Scientist: The target is a YCII-related domain-containing protein from Actinomycetes, possibly a single domain of it: MPFFAVHYTYSEATVPGRDTHRPRHRAWLADQLTAGALVTSGPYTDGSGALLLFRAESAEELRALLADDPFAREQLIDAVRIDEWLPVLGAFTD

The starting minibinder is: SLSPKEIYENKILNKKEQKELFLEYFEKYKGYYSKEQQEYFIEMFLEYDFSGWTRKKLKLWLNQLFGGRPEYAKYQ

Folding the sequences together gives this model.
């Protein structure tokens, strides 16, 4: 099952909305993690966005899943980039 | 055979035990969140169905819900 690097881009304008909806966003992330779709996630340290590492059958399936993110539903994400990713060294290489 | 720790962590929790575990995590982490955010966490817990969940699985979910690194929880 392929890996995908998902990059969220945030702006300062969406900080209040993201603060309000963060509990629902975190619950959605927790659901994806416990279901095995989300591998790991975290914010970029400069506040510009977040990285979410997913496993999915395809980019199309992943885009449909990401549309359910409360941040996406509330239009709080400035841009989403999805790159299919192949682990070569380290974790997940077997 | 499973160690005593593994037996404890793999126990399927009843509703009382699920609430106790949620409250343990909520009380530990609530200071990182506004009162409005705290209310949303409680509402979500009451809406979720954790039937059949082990202690280990619920701990994982709660840790992700509140942030595995509490000093950074407000940035995710």
């Amino acid at each position: 099952m392929p890996f995908f690097a998902v990059h969220y881009t945030y702006s300062e304008a969406t900080v209040p909305g993201r603060d309000t909806h963060r509990p629902r966003h975190r619950a959605w992330l927790a659901d994806q993690l416990t279901a095995g779709a989300l591998v790991t996630s975290g914010p970029y340290t400069d506040g510009s966005g977040a990285l979410l590492l997913f496993r999915a059958e395809s980019a199309e399936e992943l885009r449909a899943l990401l549309a359910d993110d409360p941040f996406a539903r509330e239009q709080l994400i400035d841009a989403v980039r999805i790159d299919e990713w192949l682990p070569v060294l380290g974790a997940f290489t077997d | 055979s499973l160690s005593p720790k593994e037996i404890y962590e793999n126990k399927i929790l009843n509703k009382k035990e699920q609430k106790e575990l949620f409250l343990e995590y909520f009380e530990k982490y609530k200071g990182y969140y506004s009162k409005e955010q705290q209310e949303y966490f409680i509402e979500m817990f009451l809406e979720y169905d954790f039937s059949g969940w082990t202690r280990k699985k619920l701990k994982l979910w709660l840790n992700q819900l509140f942030g595995g690194r509490p000093e950074y929880a407000k940035y995710q």

All structures and binding effects here are computed, and none of these binders has been made or measured.

What does W61M/A73E do to the binder?

Colleague: It is predicted to impair binding. In the parent, Trp61 on helix 4 rests against target Ala27, Ala30 and Thr34 and hydrogen-bonds to Asp31, while the binder's Ala73 backbone bonds to target Arg26. The mutant cannot be placed reliably, so neither mutation can be singled out.

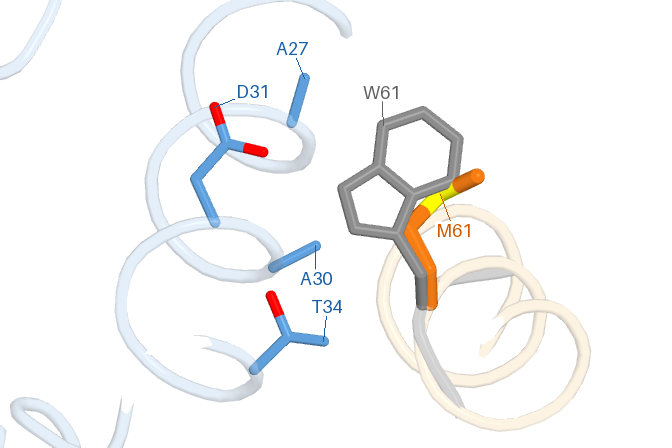
W61M overlaid on the parent's pose, with the old side chain gray, the new one orange, and target Ala27, Ala30, Asp31 and Thr34 blue. The close-ups each come from a single predicted structure, whose polar contacts are dashed; some don't hold up in repeat predictions, and the text doesn't count them.

Scientist: What about W61H/Q76E?

Colleague: Predicted binding hardly changes, so the parent stays. Of the tryptophan's target partners, His61 keeps only Ala30. At the binder's C-terminus, Glu76 gives up a hydrogen bond to target Ser41 but forms salt bridges with Arg22 and Arg26, which may offset the losses.

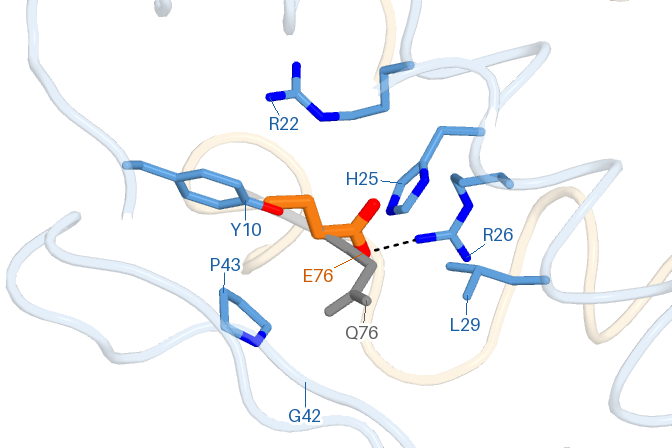
Q76E with target residues including Arg22, Arg26 and Pro43.

Scientist: And Q64F/L65Q, in helix 4?

Colleague: This pair is expected to impair binding. The parent's Gln64 lies against target Ala30 and Leu33, and its Leu65 against target Arg26 and Ala27. Added bulk at 64 or polarity at 65 could disturb that fit, but the mutant has no dependable pose to show it.

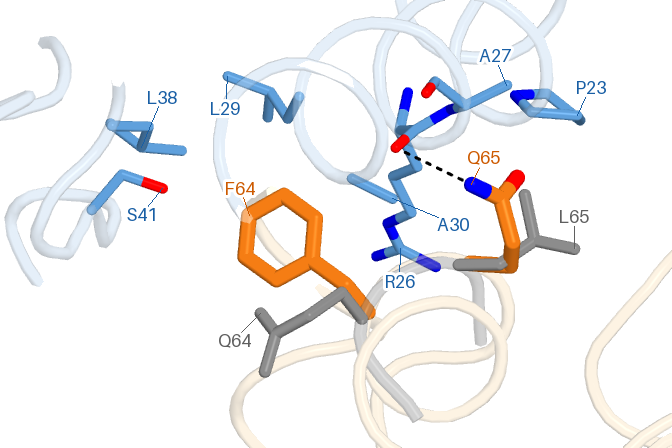
Q64F/L65Q with target residues including Arg26, Ala27 and Ala30.

Scientist: How does M44D, in helix 3, fare?

Colleague: It leaves modelled binding about level. Met44 spans target Pro23, Arg24 and Ala27, whereas aspartate reaches only Arg24, forming a salt bridge. The charge pair seems to compensate for the lost packing.

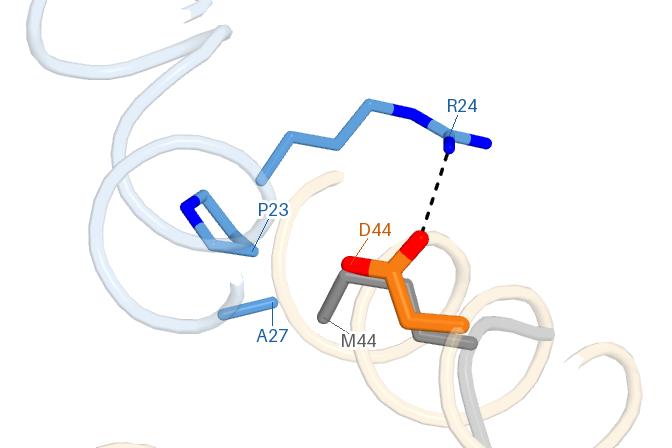
M44D beside target Pro23, Arg24 and Ala27.

Scientist: What happens with Y33D/W61R?

Colleague: The prediction is impaired binding. Binder loop residue Tyr33 only grazes target Arg26, while binder Trp61 covers a largely nonpolar patch that may suit arginine poorly. That is tentative, with two mutations and an uncertain placement.

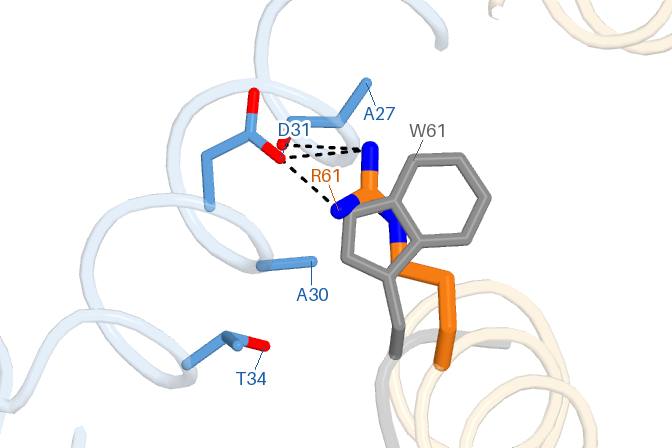
W61R beside target Ala27, Ala30, Asp31 and Thr34.

Scientist: And L65F/Q76S?

Colleague: No real change in binding is predicted. Phe65 meets target Arg26 and Ala27 as leucine does. The shorter Ser76 loses target Leu29 and Ser41, but hydrogen-bonds to Arg26 and keeps the backbone bond to Arg22. Gains and losses elsewhere appear to balance too.

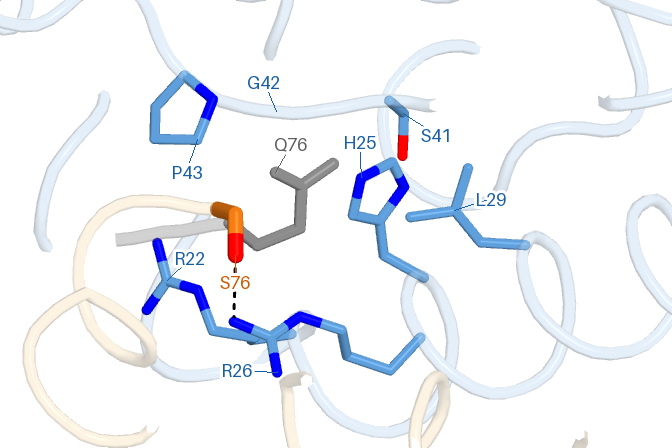
Q76S with target residues including Arg22, Arg26 and Ser41.

Scientist: What does A73Q do in helix 5?

Colleague: Computed binding stays much the same. The residue's backbone hydrogen bond moves from target Arg26 to Arg22. A contact made through the main chain may explain why the longer side chain matters little.

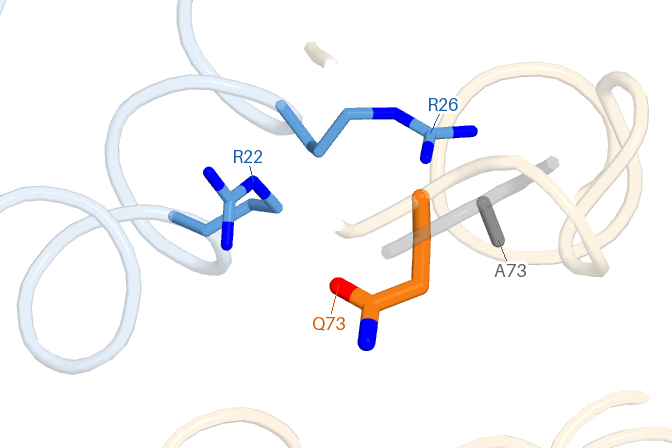
A73Q beside target Arg22 and Arg26.

Scientist: How about Y33Q/Q64F?

Colleague: It is predicted to impair binding, so the starting design remains the parent. No trustworthy pose emerges. Both mutants carrying Phe64 fare poorly, suggesting that a rigid ring fits badly where glutamine meets target Ala30 and Leu33, though neither isolates it.

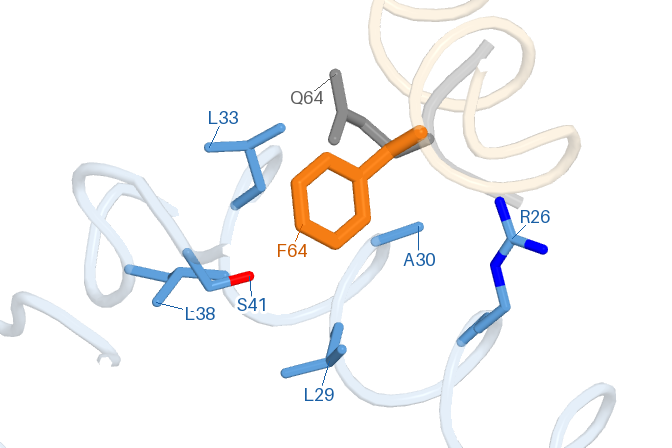
Q64F with target residues including Leu29, Ala30 and Leu33.

Scientist: And Y48K, in the loop after helix 3?

Colleague: This mutation is predicted to improve binding greatly, and the mutant becomes the parent. Tyr48 touches and hydrogen-bonds to target Asp31; lysine makes a salt bridge instead, probably a better match for that carboxylate. Elsewhere, binder Tyr33 gains a hydrogen bond to target Arg26 and binder Trp53 reaches target Thr34. The binder's Glu43 and Gln64 lose their links to target Arg24 and Arg26, respectively.

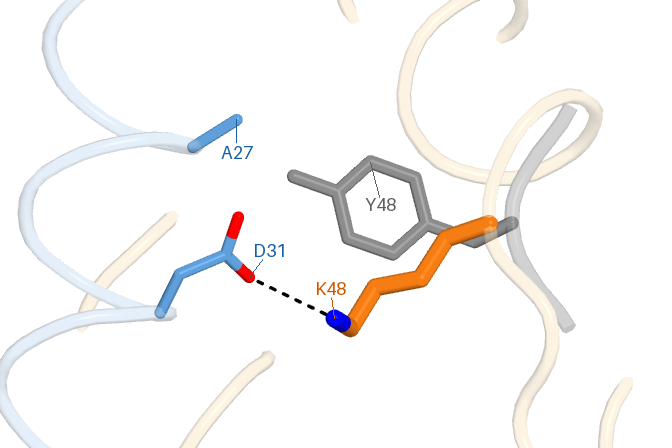
Y48K beside target Ala27 and Asp31.

Scientist: What does Y75A do to this parent?

Colleague: It has little effect on predicted binding. Alanine in helix 5 still touches target Pro43, so the aromatic ring appears dispensable.

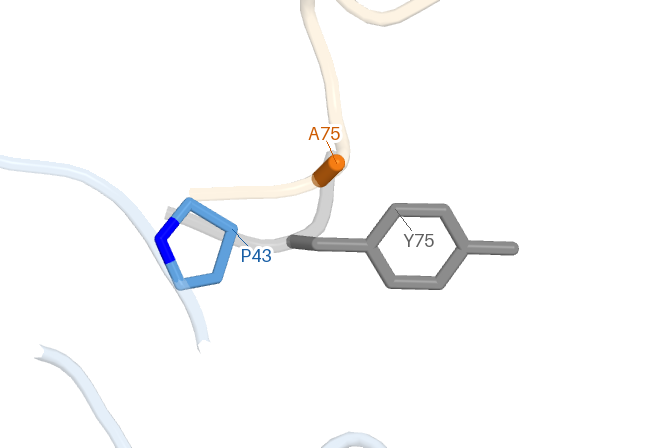
Y75A beside target Pro43.

Scientist: And K15P, in helix 2?

Colleague: Binding is expected to hold steady. Proline can disrupt a helix, but neither it nor the lysine makes lasting contact with the target.

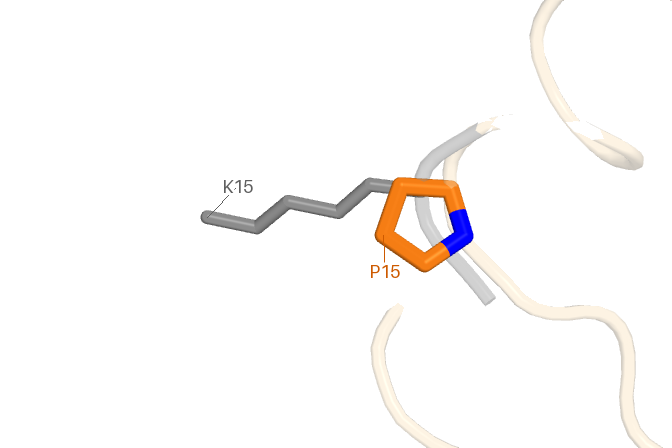
K15P, with no target residue near enough to draw.

Scientist: How does Q37E/N63Y fare?

Colleague: It is predicted to impair binding severely. Gln37 in helix 3 hydrogen-bonds to the backbone of target Asp19. Glutamate, lacking the amide donor, loses that bond while staying against target Pro23. Binder Leu65 also loses a backbone bond to target Arg26. Position 63 has no stable target contact either way, although an indirect effect remains possible.

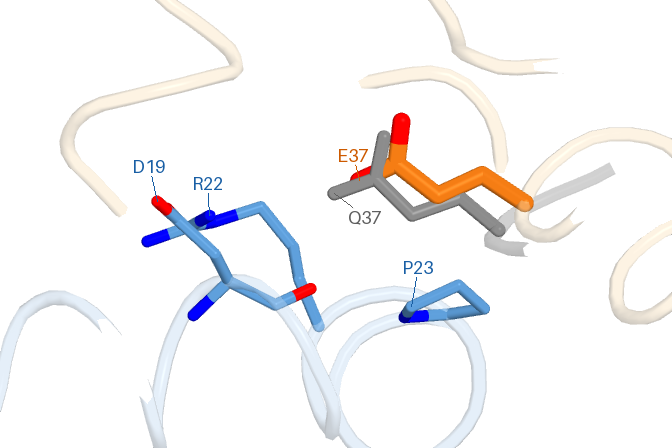
Q37E beside target Asp19, Arg22 and Pro23.

Scientist: What about F41M/L65W?

Colleague: Modelled binding is greatly impaired. Met41 keeps the phenylalanine's contact with target Pro23, and Trp65 still meets target Arg26 and Ala27, trading a backbone bond to Arg26 for a bond to Pro23's backbone. Binder Trp53 loses target Thr34, and binder Gln76 its bond to target Arg22. The bulky indole may shift the interface, but the contacts don't fully explain so large a drop.

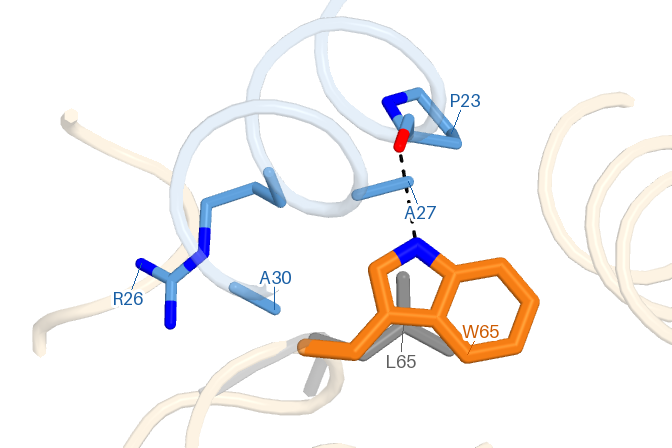
L65W beside target Pro23, Arg26, Ala27 and Ala30.

Scientist: And Y40G/M44I, both in helix 3?

Colleague: Together they are predicted to improve binding, and both carry forward. Gly40 gives up nearly all the tyrosine's contact with target Pro23 and Arg24. Ile44 covers target Pro23 as well as Arg24 and Ala27, which methionine touches in this parent. Binder Glu43 and Glu47 gain salt bridges to target Arg24. Removing the ring may free that arginine while isoleucine supplies the packing, but the contributions can't be separated.

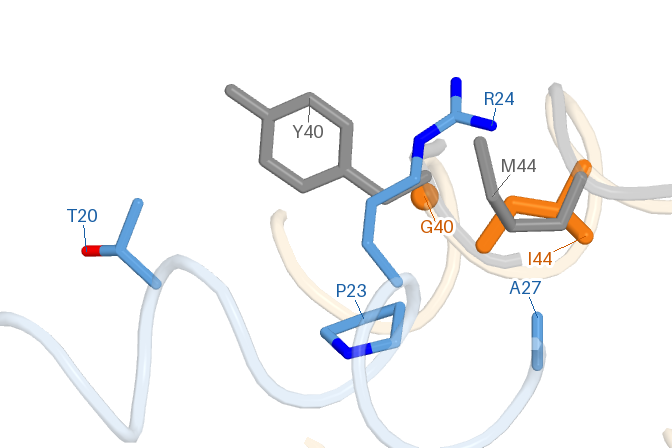
Y40G/M44I beside target Thr20, Pro23, Arg24 and Ala27.

Scientist: What does Q37E do alone?

Colleague: It is expected to impair binding. Glu37 gains a salt bridge with target Arg22, but loses the bond to Asp19's backbone and brings a negative charge near that aspartate. Those costs apparently outweigh the new pairing.

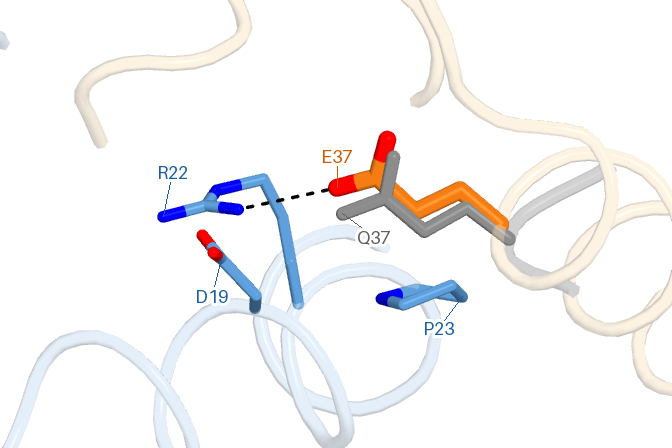
Q37E with target Asp19, Arg22 and Pro23.

Scientist: How about Q64A/Q76F?

Colleague: Predicted binding improves, making this mutant the parent. Ala64 keeps target Ala30 and gains a backbone bond to Arg26, while shedding the glutamine's contacts with Leu29, Leu33 and Ser41. Phe76 also loses a hydrogen bond to target Ser41, but retains the backbone bond to Arg22 and the packing against Arg26, Leu29, Gly42 and Pro43. A ring may suit that largely nonpolar surface better than an amide, though either mutation could supply the gain.

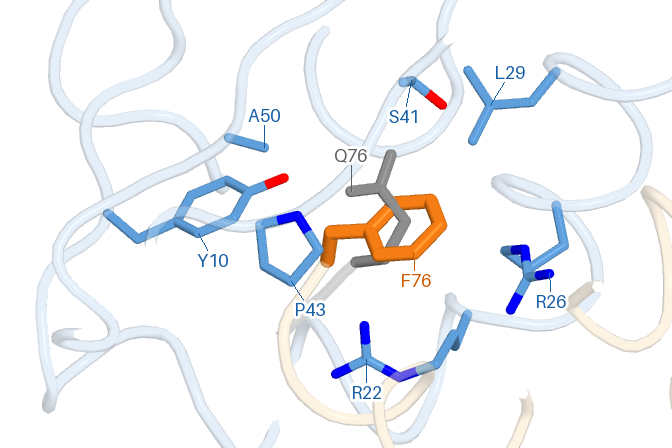
Q76F with target residues including Arg26, Leu29 and Pro43.

Scientist: And F41Y?

Colleague: The prediction is essentially unchanged binding. Either ring sits against target Pro23. The backbone of binder Phe76 switches from target Arg22 to Tyr10 and His25, with no evident net benefit.

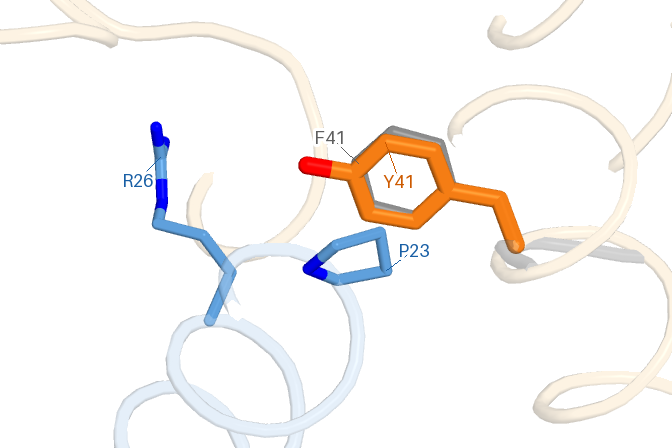
F41Y beside target Pro23 and Arg26.

Scientist: What does Y8K do in helix 1?

Colleague: It is neutral for computed binding, so the parent stays. Neither side chain engages the target consistently, which probably leaves the new charge without a partner there.

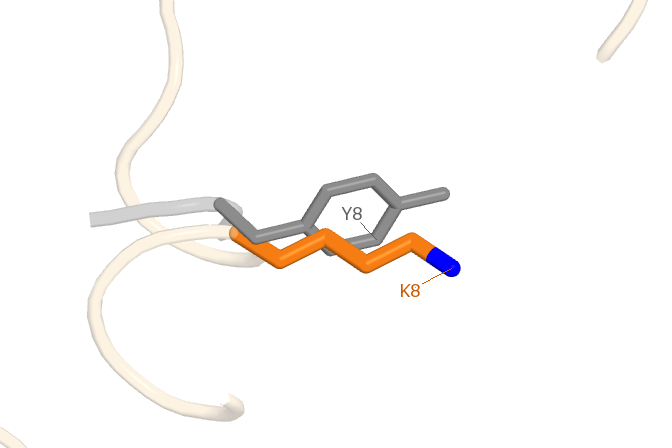
Y8K, with no target residue near enough to draw.

Scientist: Which design is best overall?

Colleague: The one carrying Y40G/M44I/Y48K/Q64A/Q76F. It is predicted to bind far better than the start, and its interface is modelled with confidence.

Its sequence is: SLSPKEIYENKILNKKEQKELFLEYFEKYKGYYSKEQQEGFIEIFLEKDFSGWTRKKLKLWLNALFGGRPEYAKYF

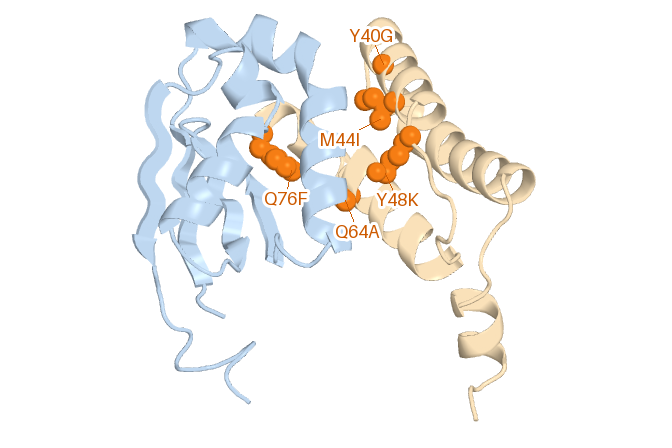
The final complex, with the target pale blue, the binder pale orange and side chains that differ from the start as orange spheres.

Scientist: So what does this target want from a binder?

Colleague: The predictions favor matching the charges along the target's helix. The clearest case is lysine at binder position 48, opposite target Asp31. Binder Glu43 and Glu47 pair with target Arg24, while position 37 does better with a neutral amide than an acid beside target Asp19.

They also favor nonpolar cover from the binder: an aromatic ring at 41 on target Pro23, isoleucine at 44 together with glycine at 40, tryptophan at 61 over target Ala30 and Thr34, and leucine at 65 against target Arg26 and Ala27. Alanine at 64 is favored together with phenylalanine at 76, which lies against target Leu29, Gly42 and Pro43. Binder residues 73, 74 and 76 hold target Arg22 through their backbones.

The predictions argue against glutamate at 37. Less firmly, since each comes with a second mutation, they disfavor methionine or arginine at 61, phenylalanine at 64, and glutamine or tryptophan at 65.